User: What chemical problem does this site on acetyl-CoA synthetase from Burkholderiales pose for a 63-residue minibinder?

Target: MATEDPISCMPPVALKLRDGRWVTVRPVRGDDGDALQAAVGRLSLQSRYSRFMTALHTVPDALLESATHPIAEREFALVVTSDDGAGDRIVAGCRFAPAGHDSQCEFAVTVDDAWQGLGLAKQLMLRLIDSAKAYGYRGIEGHVLASNMAMRGLARHLGFRDSPQPGDWTERLVSLALDGSDGSGVHEAAHP

Starting binder: SASEELRRFRNRVLARLAREFARELLDEGGLSPQQVIRVVRHFFSLFGFPDAGPVVREFLRRQ

This is the structural model for those sequences.
């Protein structure tokens, strides 16, 4: 019998975006495989993702299993859905998993191009931070393209430090301390 | 714990896939090893396996 923690069983929440559109934010479910497969195909990320998906033809089952069955009390995943008349369509998501050292977790956030600029990434990041604290992580980190000024700015606004990634000038490491001390140094992280 | 053992087993499978994927990307050409590491890490992070980056980095360092 799989153990479910209360955070991963939270009910769906309706959210009105800046442009008036409605979405539902909810934990990922075991039956989201087809919707996730479709969402990855639509990401329309830069040319390197297109080649990546072409080479694979489909997302391997082990990856879909990982994505739809986060390990209780260690991993956390939300999807954001929009009802487009043909059923729920995943338009964004976020997750974290252990980073493998010092009680740290690593997050990822993805928002479909058509849904960017509407406040959704901030909403997802706030939920990631709250859930990482509730799971007992002492820190949360992520890798952001150096050119993604919107996500870097949001991370700094939320108190993350933005650091160089050794050996890769195209990426930044953003990190936030979550343990007992006040980790919300937004101004300090954004300035000198 | 049983959950941690399950996660470790799953992650061994995902690590193997990440190395295979990195090999395929390198064999197709057009990407440097650093670019391959970044692509694989980002893709696998979307599916809950951020450790793919370190796994692939170590794998490619041995090349």
């Amino acid at each position: 019998m799989a153990t479910e923690d209360p955070i991963s069983c939270m009910p769906p929440v309706a959210l009105k975006l800046r442009d008036g559109r409605w979405v539902t934010v909810r934990p990922v479910r075991g039956d989201d495989g087809d919707a996730l497969q479709a969402a990855v195909g639509r990401l329309s990320l830069q040319s390197r993702y297109s080649r990546f998906m072409t080479a694979l033809h489909t997302v391997p089952d082990a990856l879909l299993e990982s994505a739809t069955h986060p390990i209780a009390e260690r991993e956390f995943a939300l999807v954001v859905t929009s009802d487009d008349g043909a059923g729920d369509r995943i338009v964004a998501g976020c997750r974290f998993a252990p980073a493998g050292h010092d009680s740290q977790c690593e997050f990822a956030v993805t928002v479909d191009d058509a849904w960017q600029g509407l406040g959704l990434a901030k909403q997802l990041m706030l939920r990631l931070i709250d859930s990482a604290k509730a799971y007992g992580y002492r820190g949360i980190e992520g890798h952001v393209l150096a050119s993604n000024m919107a996500m870097r700015g949001l991370a700094r606004h939320l108190g993350f430090r933005d650091s160089p990634q050794p050996g890769d000038w195209t990426e930044r490491l953003v990190s936030l301390a979550l343990d007992g001390s006040d980790g919300s140094g937004v101004h300090e992280a954004a300035h000198p | 714990s049983a959950s941690e053992e399950l996660r470790r087993f799953r992650n061994r499978v995902l690590a193997r896939l990440a190395r295979e994927f990195a090999r395929e990307l390198l064999d197709e050409g057009g990407l440097s090893p650093q670019q391959v590491i970044r692509v694989v890490r980002h893709f696998f992070s979307l599916f809950g396996f951020p450790d793919a980056g370190p796994v692939v980095r170590e794998f490619l360092r041995r090349q």

Advisor: The site combines greasy helical surfaces with strands and loops rich in charged groups. A binder has to cover the former while giving any buried polar group a partner. All structures and binding outcomes here are computed predictions, not measurements.

User: The binder's S3, in helix 1, only grazes the target's I71. What does S to L at position 3 do?

Advisor: Predicted affinity falls sharply. The mutant has no reliable placement on the target, and so slight an original contact doesn't explain the loss.

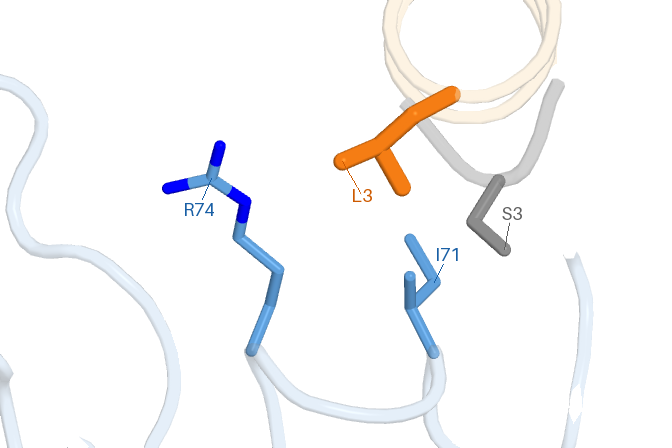
S to L at binder position 3 near the target's I71 and R74, with the old side chain gray, the new one orange and target residues blue. Throughout, dashed lines are the polar contacts of just the one model drawn; a bond that most other predictions lack is treated as absent in the text.

User: The binder's loop residue G48 lightly brushes the target's S66, E75, R95 and A97. What about G to L at position 48?

Advisor: The predicted effect is negative, and the binding arrangement becomes uncertain. A branched hydrocarbon probably fits poorly among these mostly polar neighbors.

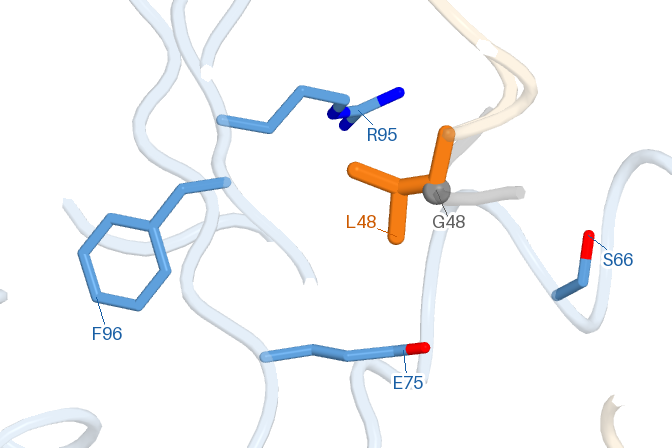
G to L at position 48, with the target's S66, E75, R95 and F96.

User: And E to D at position 28, where the helix 1 glutamate just reaches the target's A55?

Advisor: That mutant is predicted to bind much more weakly, with no dependable pose. Aspartate keeps the charge but favors helices less, which may matter; the contacts give no explanation.

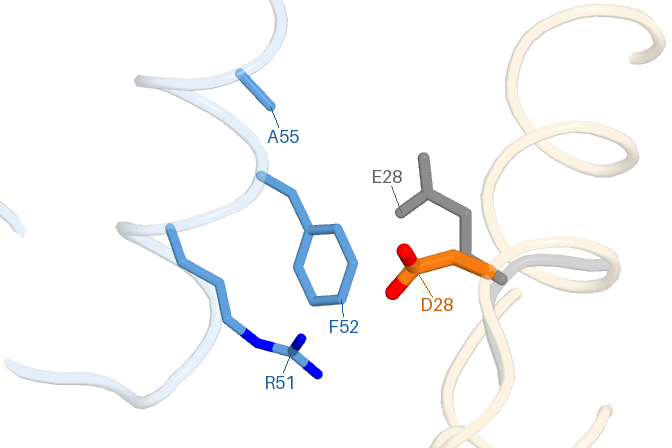
E to D at position 28, with the target's R51, F52 and A55.

User: F21 in helix 1 rests against the target's F52 and L56. How does F to Y at position 21 fare?

Advisor: Predicted affinity rises, and this mutant becomes the working design. Tyrosine lies against the target's L56 and P60. A ring with a polar tip may suit this border of the hydrophobic patch.

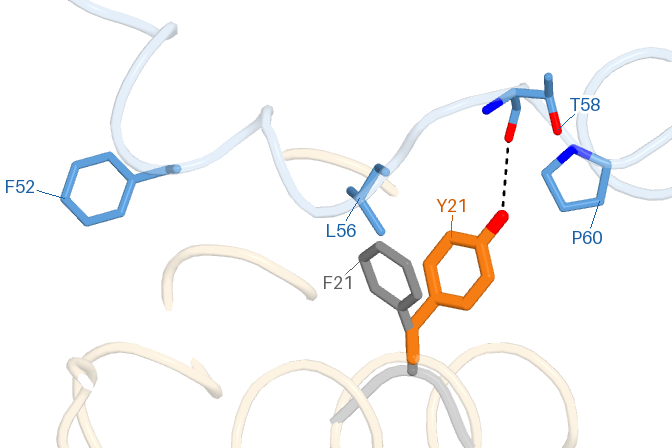
F to Y at position 21, with the target's F52, L56, T58 and P60.

User: In helix 2, S45 skims the target's R95, E106 and A108. What follows from S to V at position 45?

Advisor: The predicted effect is positive, so V45 joins Y21 in the working design. Valine nestles against the target's E106 and A108, probably filling a small space that serine leaves open.

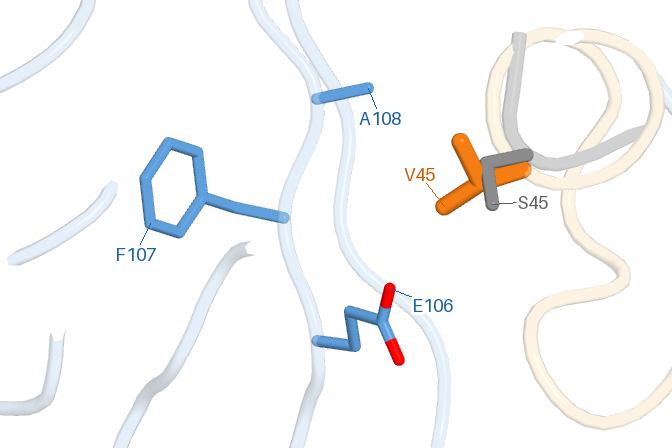
S to V at position 45, with the target's E106, F107 and A108.

User: With that valine against the target's E106 and A108, what about V to W at position 45?

Advisor: Predicted affinity falls steeply, so valine stays. Tryptophan keeps both neighbors, hydrogen bonds to E106 and reaches the target's H143. Despite the added contacts, the indole is probably too bulky for the space.

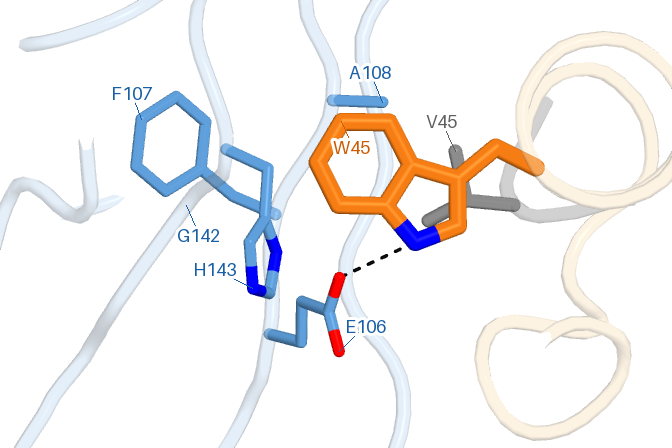
V to W at position 45, with the target's E106, F107, A108, G142 and H143.

User: F47 in helix 2 sits among the target's V40, V59, L63 and A67, and its backbone hydrogen bonds to S66. What does F to W at position 47 do?

Advisor: The predicted effect is strongly negative, and no trustworthy pose emerges. The pocket likely accommodates a phenyl ring but not a larger fused one.

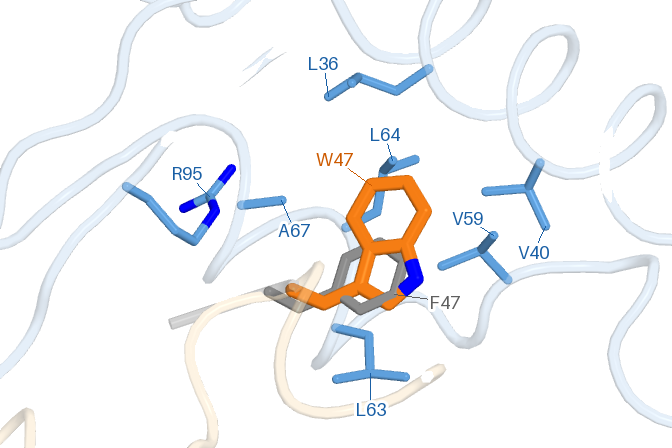
F to W at position 47, with target residues including V40, V59, L63 and A67.

User: R7 in helix 1 leans on the target's I71. What about R to E at position 7?

Advisor: This mutant is predicted to bind far more weakly. Glutamate still touches I71 and forms a salt bridge with the target's R74, but it sits near the target's like-charged E75. The binder's E4 loses its own bridge to R74, and its L6 leaves I71 as its R10 makes contact there. Repulsion and competition for R74 plausibly outweigh the new pairing.

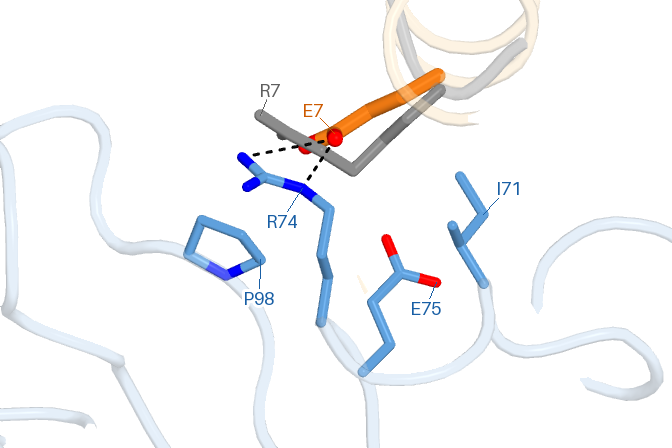
R to E at position 7, with the target's I71, R74, E75 and P98.

User: The binder's own V40, in helix 2, has no lasting target contact. How does V to I at position 40 turn out?

Advisor: Predicted affinity drops heavily, and the mutant has no credible docked position. Target contacts can't account for this, though the extra carbon might disturb the binder's internal packing.

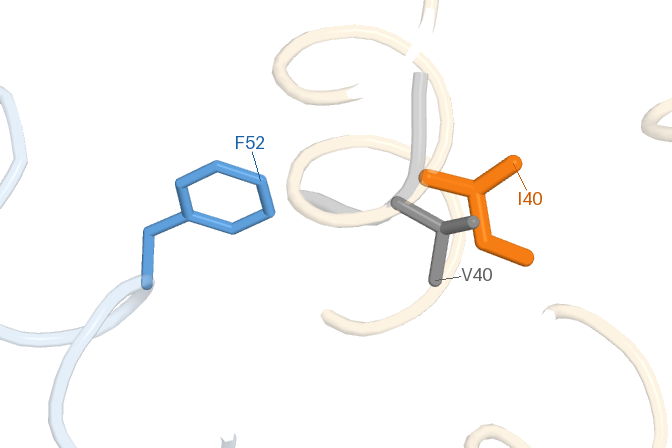
V to I at binder position 40, laid onto the earlier design's pose, near the target's F52.

User: R12 in helix 1 also lacks a regular target partner. And R to S at position 12?

Advisor: Predicted affinity is essentially unchanged, and the substitution isn't kept. Serine likewise has no partner, which probably explains the indifference, although the binder's Q34 gains a hydrogen bond to the backbone of the target's G167.

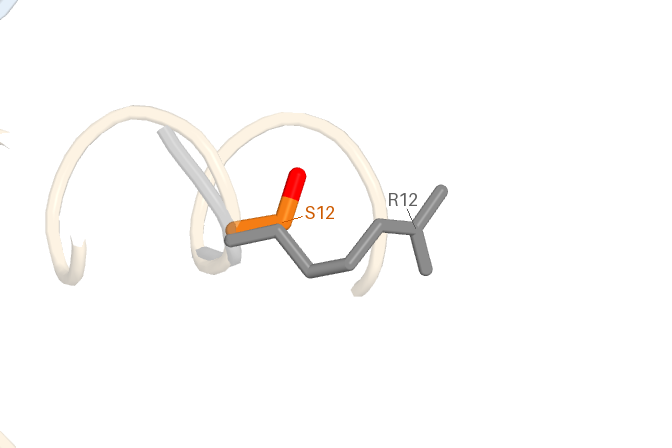
R to S at position 12, with no target residue close enough to draw.

User: F43 in helix 2 contacts the target's F52, M53, L56 and L63. What happens with F to I at position 43?

Advisor: The predicted effect is large and negative, leaving the pose in doubt. Isoleucine is hydrophobic too, but probably lacks the reach and flat face to span this cluster.

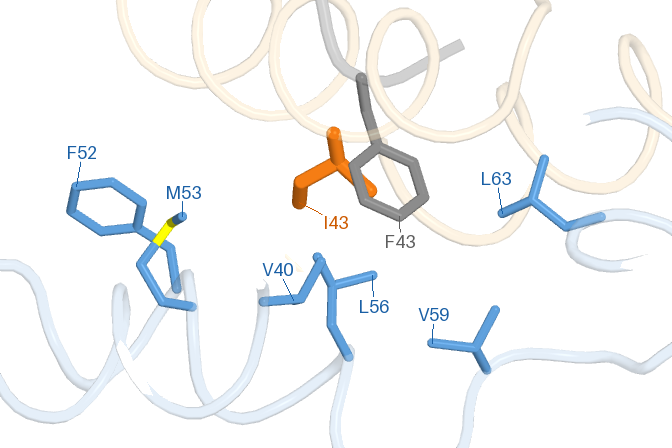
F to I at position 43, with target residues including F52, M53, L56 and L63.

User: R41 in helix 2 lies against the target's H143 and forms a salt bridge with its E171. What about R to A at position 41?

Advisor: Much weaker binding is predicted. Alanine reaches neither residue, and a new hydrogen bond from the binder's Q34 to the target's D168 apparently can't replace the lost charge pair and packing.

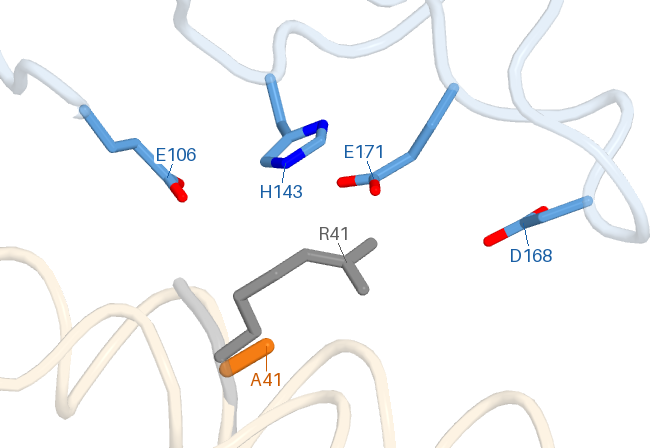
R to A at position 41, with the target's E106, H143, D168 and E171.

User: G48 still makes only glancing contact with the target's S66, E75, R95 and A97. What does G to N at position 48 do?

Advisor: The mutant is predicted to bind more tightly, so the working design now carries Y21, V45 and N48. Asparagine hydrogen bonds to the target's E75, R95 and S66 backbone. The binder's R10 also gains a hydrogen bond to S66, while its F47 loses touch with the target's V40. Unlike leucine, a small amide can both donate and accept hydrogen bonds, which likely suits this polar spot.

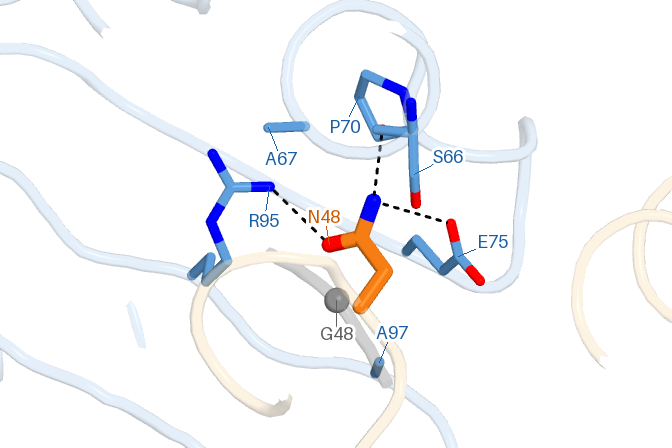
G to N at position 48, with target residues including S66, E75 and R95.

User: R7 now touches the target's I71 and P98, close to its like-charged R74. How about R to I at position 7?

Advisor: The predicted effect is neutral, so arginine stays. Isoleucine meets the target's I71, R74 and E75. The binder's S3 and R38 gain hydrogen bonds to the target's A72 backbone and Y49 respectively, while its L6 loses I71. This suggests that glutamate's trouble here is its negative charge, more than the absence of arginine.

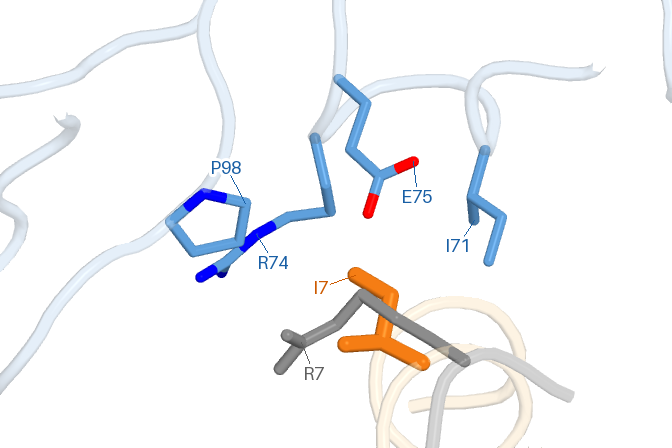
R to I at position 7, with the target's I71, R74, E75 and P98.

User: E20 in helix 1 makes no consistent target contact. What comes of E to R at position 20?

Advisor: Predicted affinity hardly moves, and glutamate is retained. A hydrogen bond between the binder's G29 backbone and the target's R51 disappears, but arginine finds no partner, so charge here probably matters little.

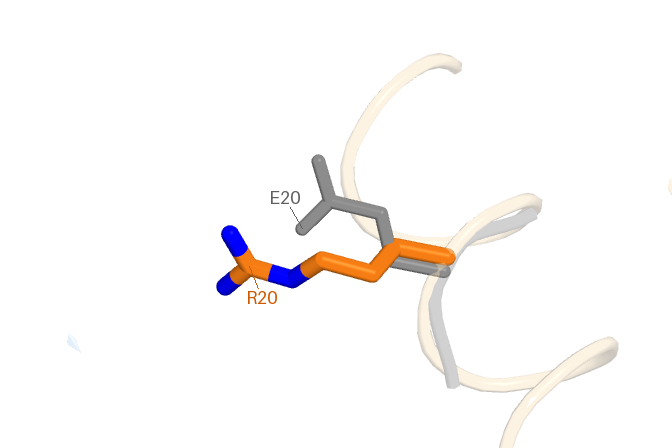
E to R at position 20, with no target residue in drawing range.

User: F47 now contacts the target's V59, L63 and A67, with its backbone bonded to S66. What about F to M at position 47?

Advisor: Predicted affinity falls, so phenylalanine stays. Methionine keeps L63, A67 and the backbone bond but misses V59. The binder's L14, G29 and F43 also lose the target's L63, R51 and F52, respectively. Methionine likely underfills a pocket that tryptophan overfills.

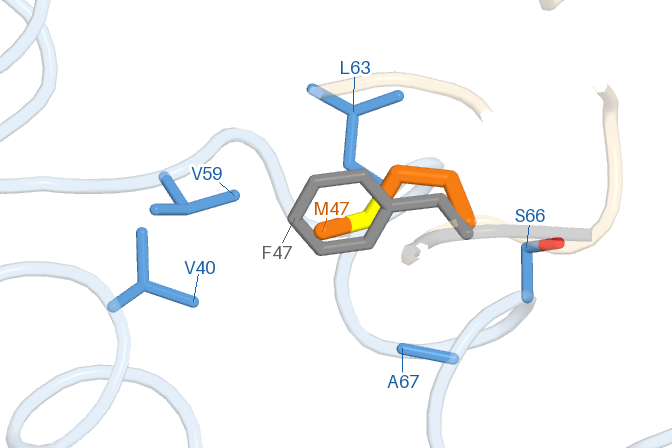
F to M at position 47, with the target's V40, V59, L63, S66 and A67.

User: In the working design, Y21 rests on the target's F52 and L56. What does Y to H at position 21 do?

Advisor: The mutant is predicted to bind about as tightly, and tyrosine remains. Histidine keeps both contacts, and the binder's H42 picks up the target's H143. Either ring with a polar group seems to serve.

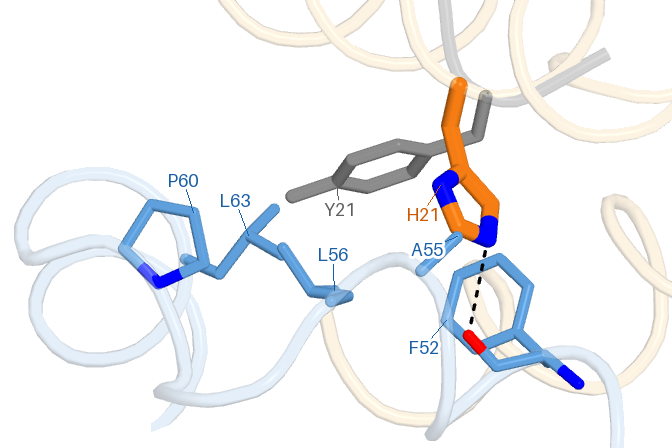
Y to H at position 21, with target residues including F52, L56 and P60.

User: L17 in helix 1 touches the target's L63. And L to Y at position 17?

Advisor: The predicted effect is negligible, so leucine is kept. Tyrosine extends across the target's P60, A62 and L63, and the binder's R41 gains a hydrogen bond to the target's H143. The contacts don't explain why wider coverage brings no gain.

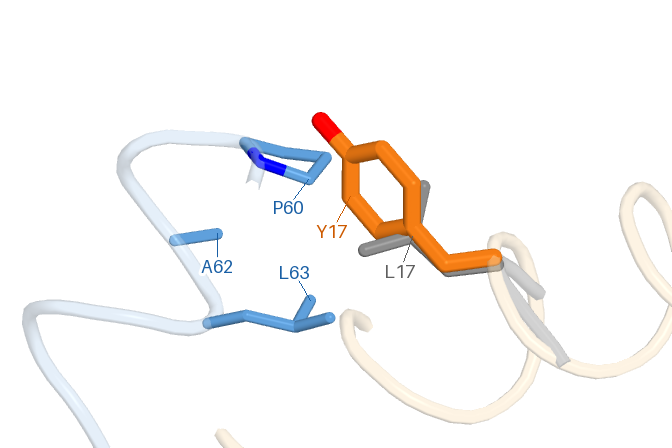
L to Y at position 17, with the target's P60, A62 and L63.

User: Which design comes out best overall?

Advisor: The one combining F to Y at position 21, S to V at position 45 and G to N at position 48. It is predicted to bind far more tightly than the starting binder, with a confidently modelled interface.

Final binder: SASEELRRFRNRVLARLAREYARELLDEGGLSPQQVIRVVRHFFVLFNFPDAGPVVREFLRRQ

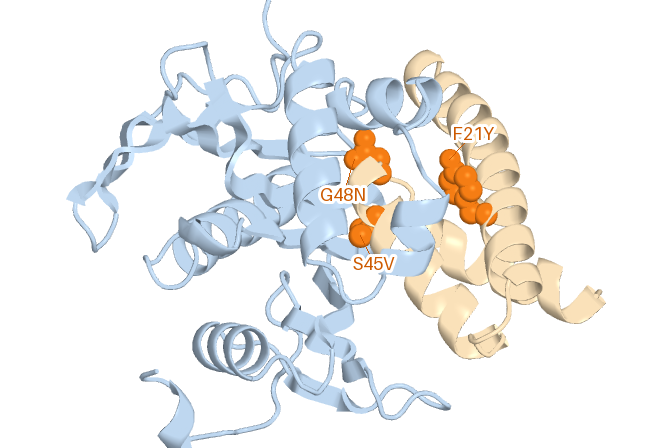
The whole final complex, with the target pale blue, the binder pale orange and side chains that differ from the start as orange spheres.

User: So what does this target want from a binder?

Advisor: The predictions favor phenylalanines at binder positions 43 and 47, covering the target's hydrophobic surface around F52, L56, V59 and L63, with tyrosine or histidine at position 21 alongside. They favor compact valine at 45 against the target's E106 and A108, asparagine at 48 bonding to its S66, E75 and R95, and arginine at 41 paired with its E171. Position 7 takes arginine or isoleucine, and positions 12, 17 and 20 tolerate the substitutions tried.

They disfavor tryptophan at 45 or 47, smaller replacements at 41, 43 or 47, leucine at 48 and negative charge at 7. Little target contact is no guarantee of freedom, since leucine at 3, aspartate at 28 and isoleucine at 40 each bring a large predicted loss.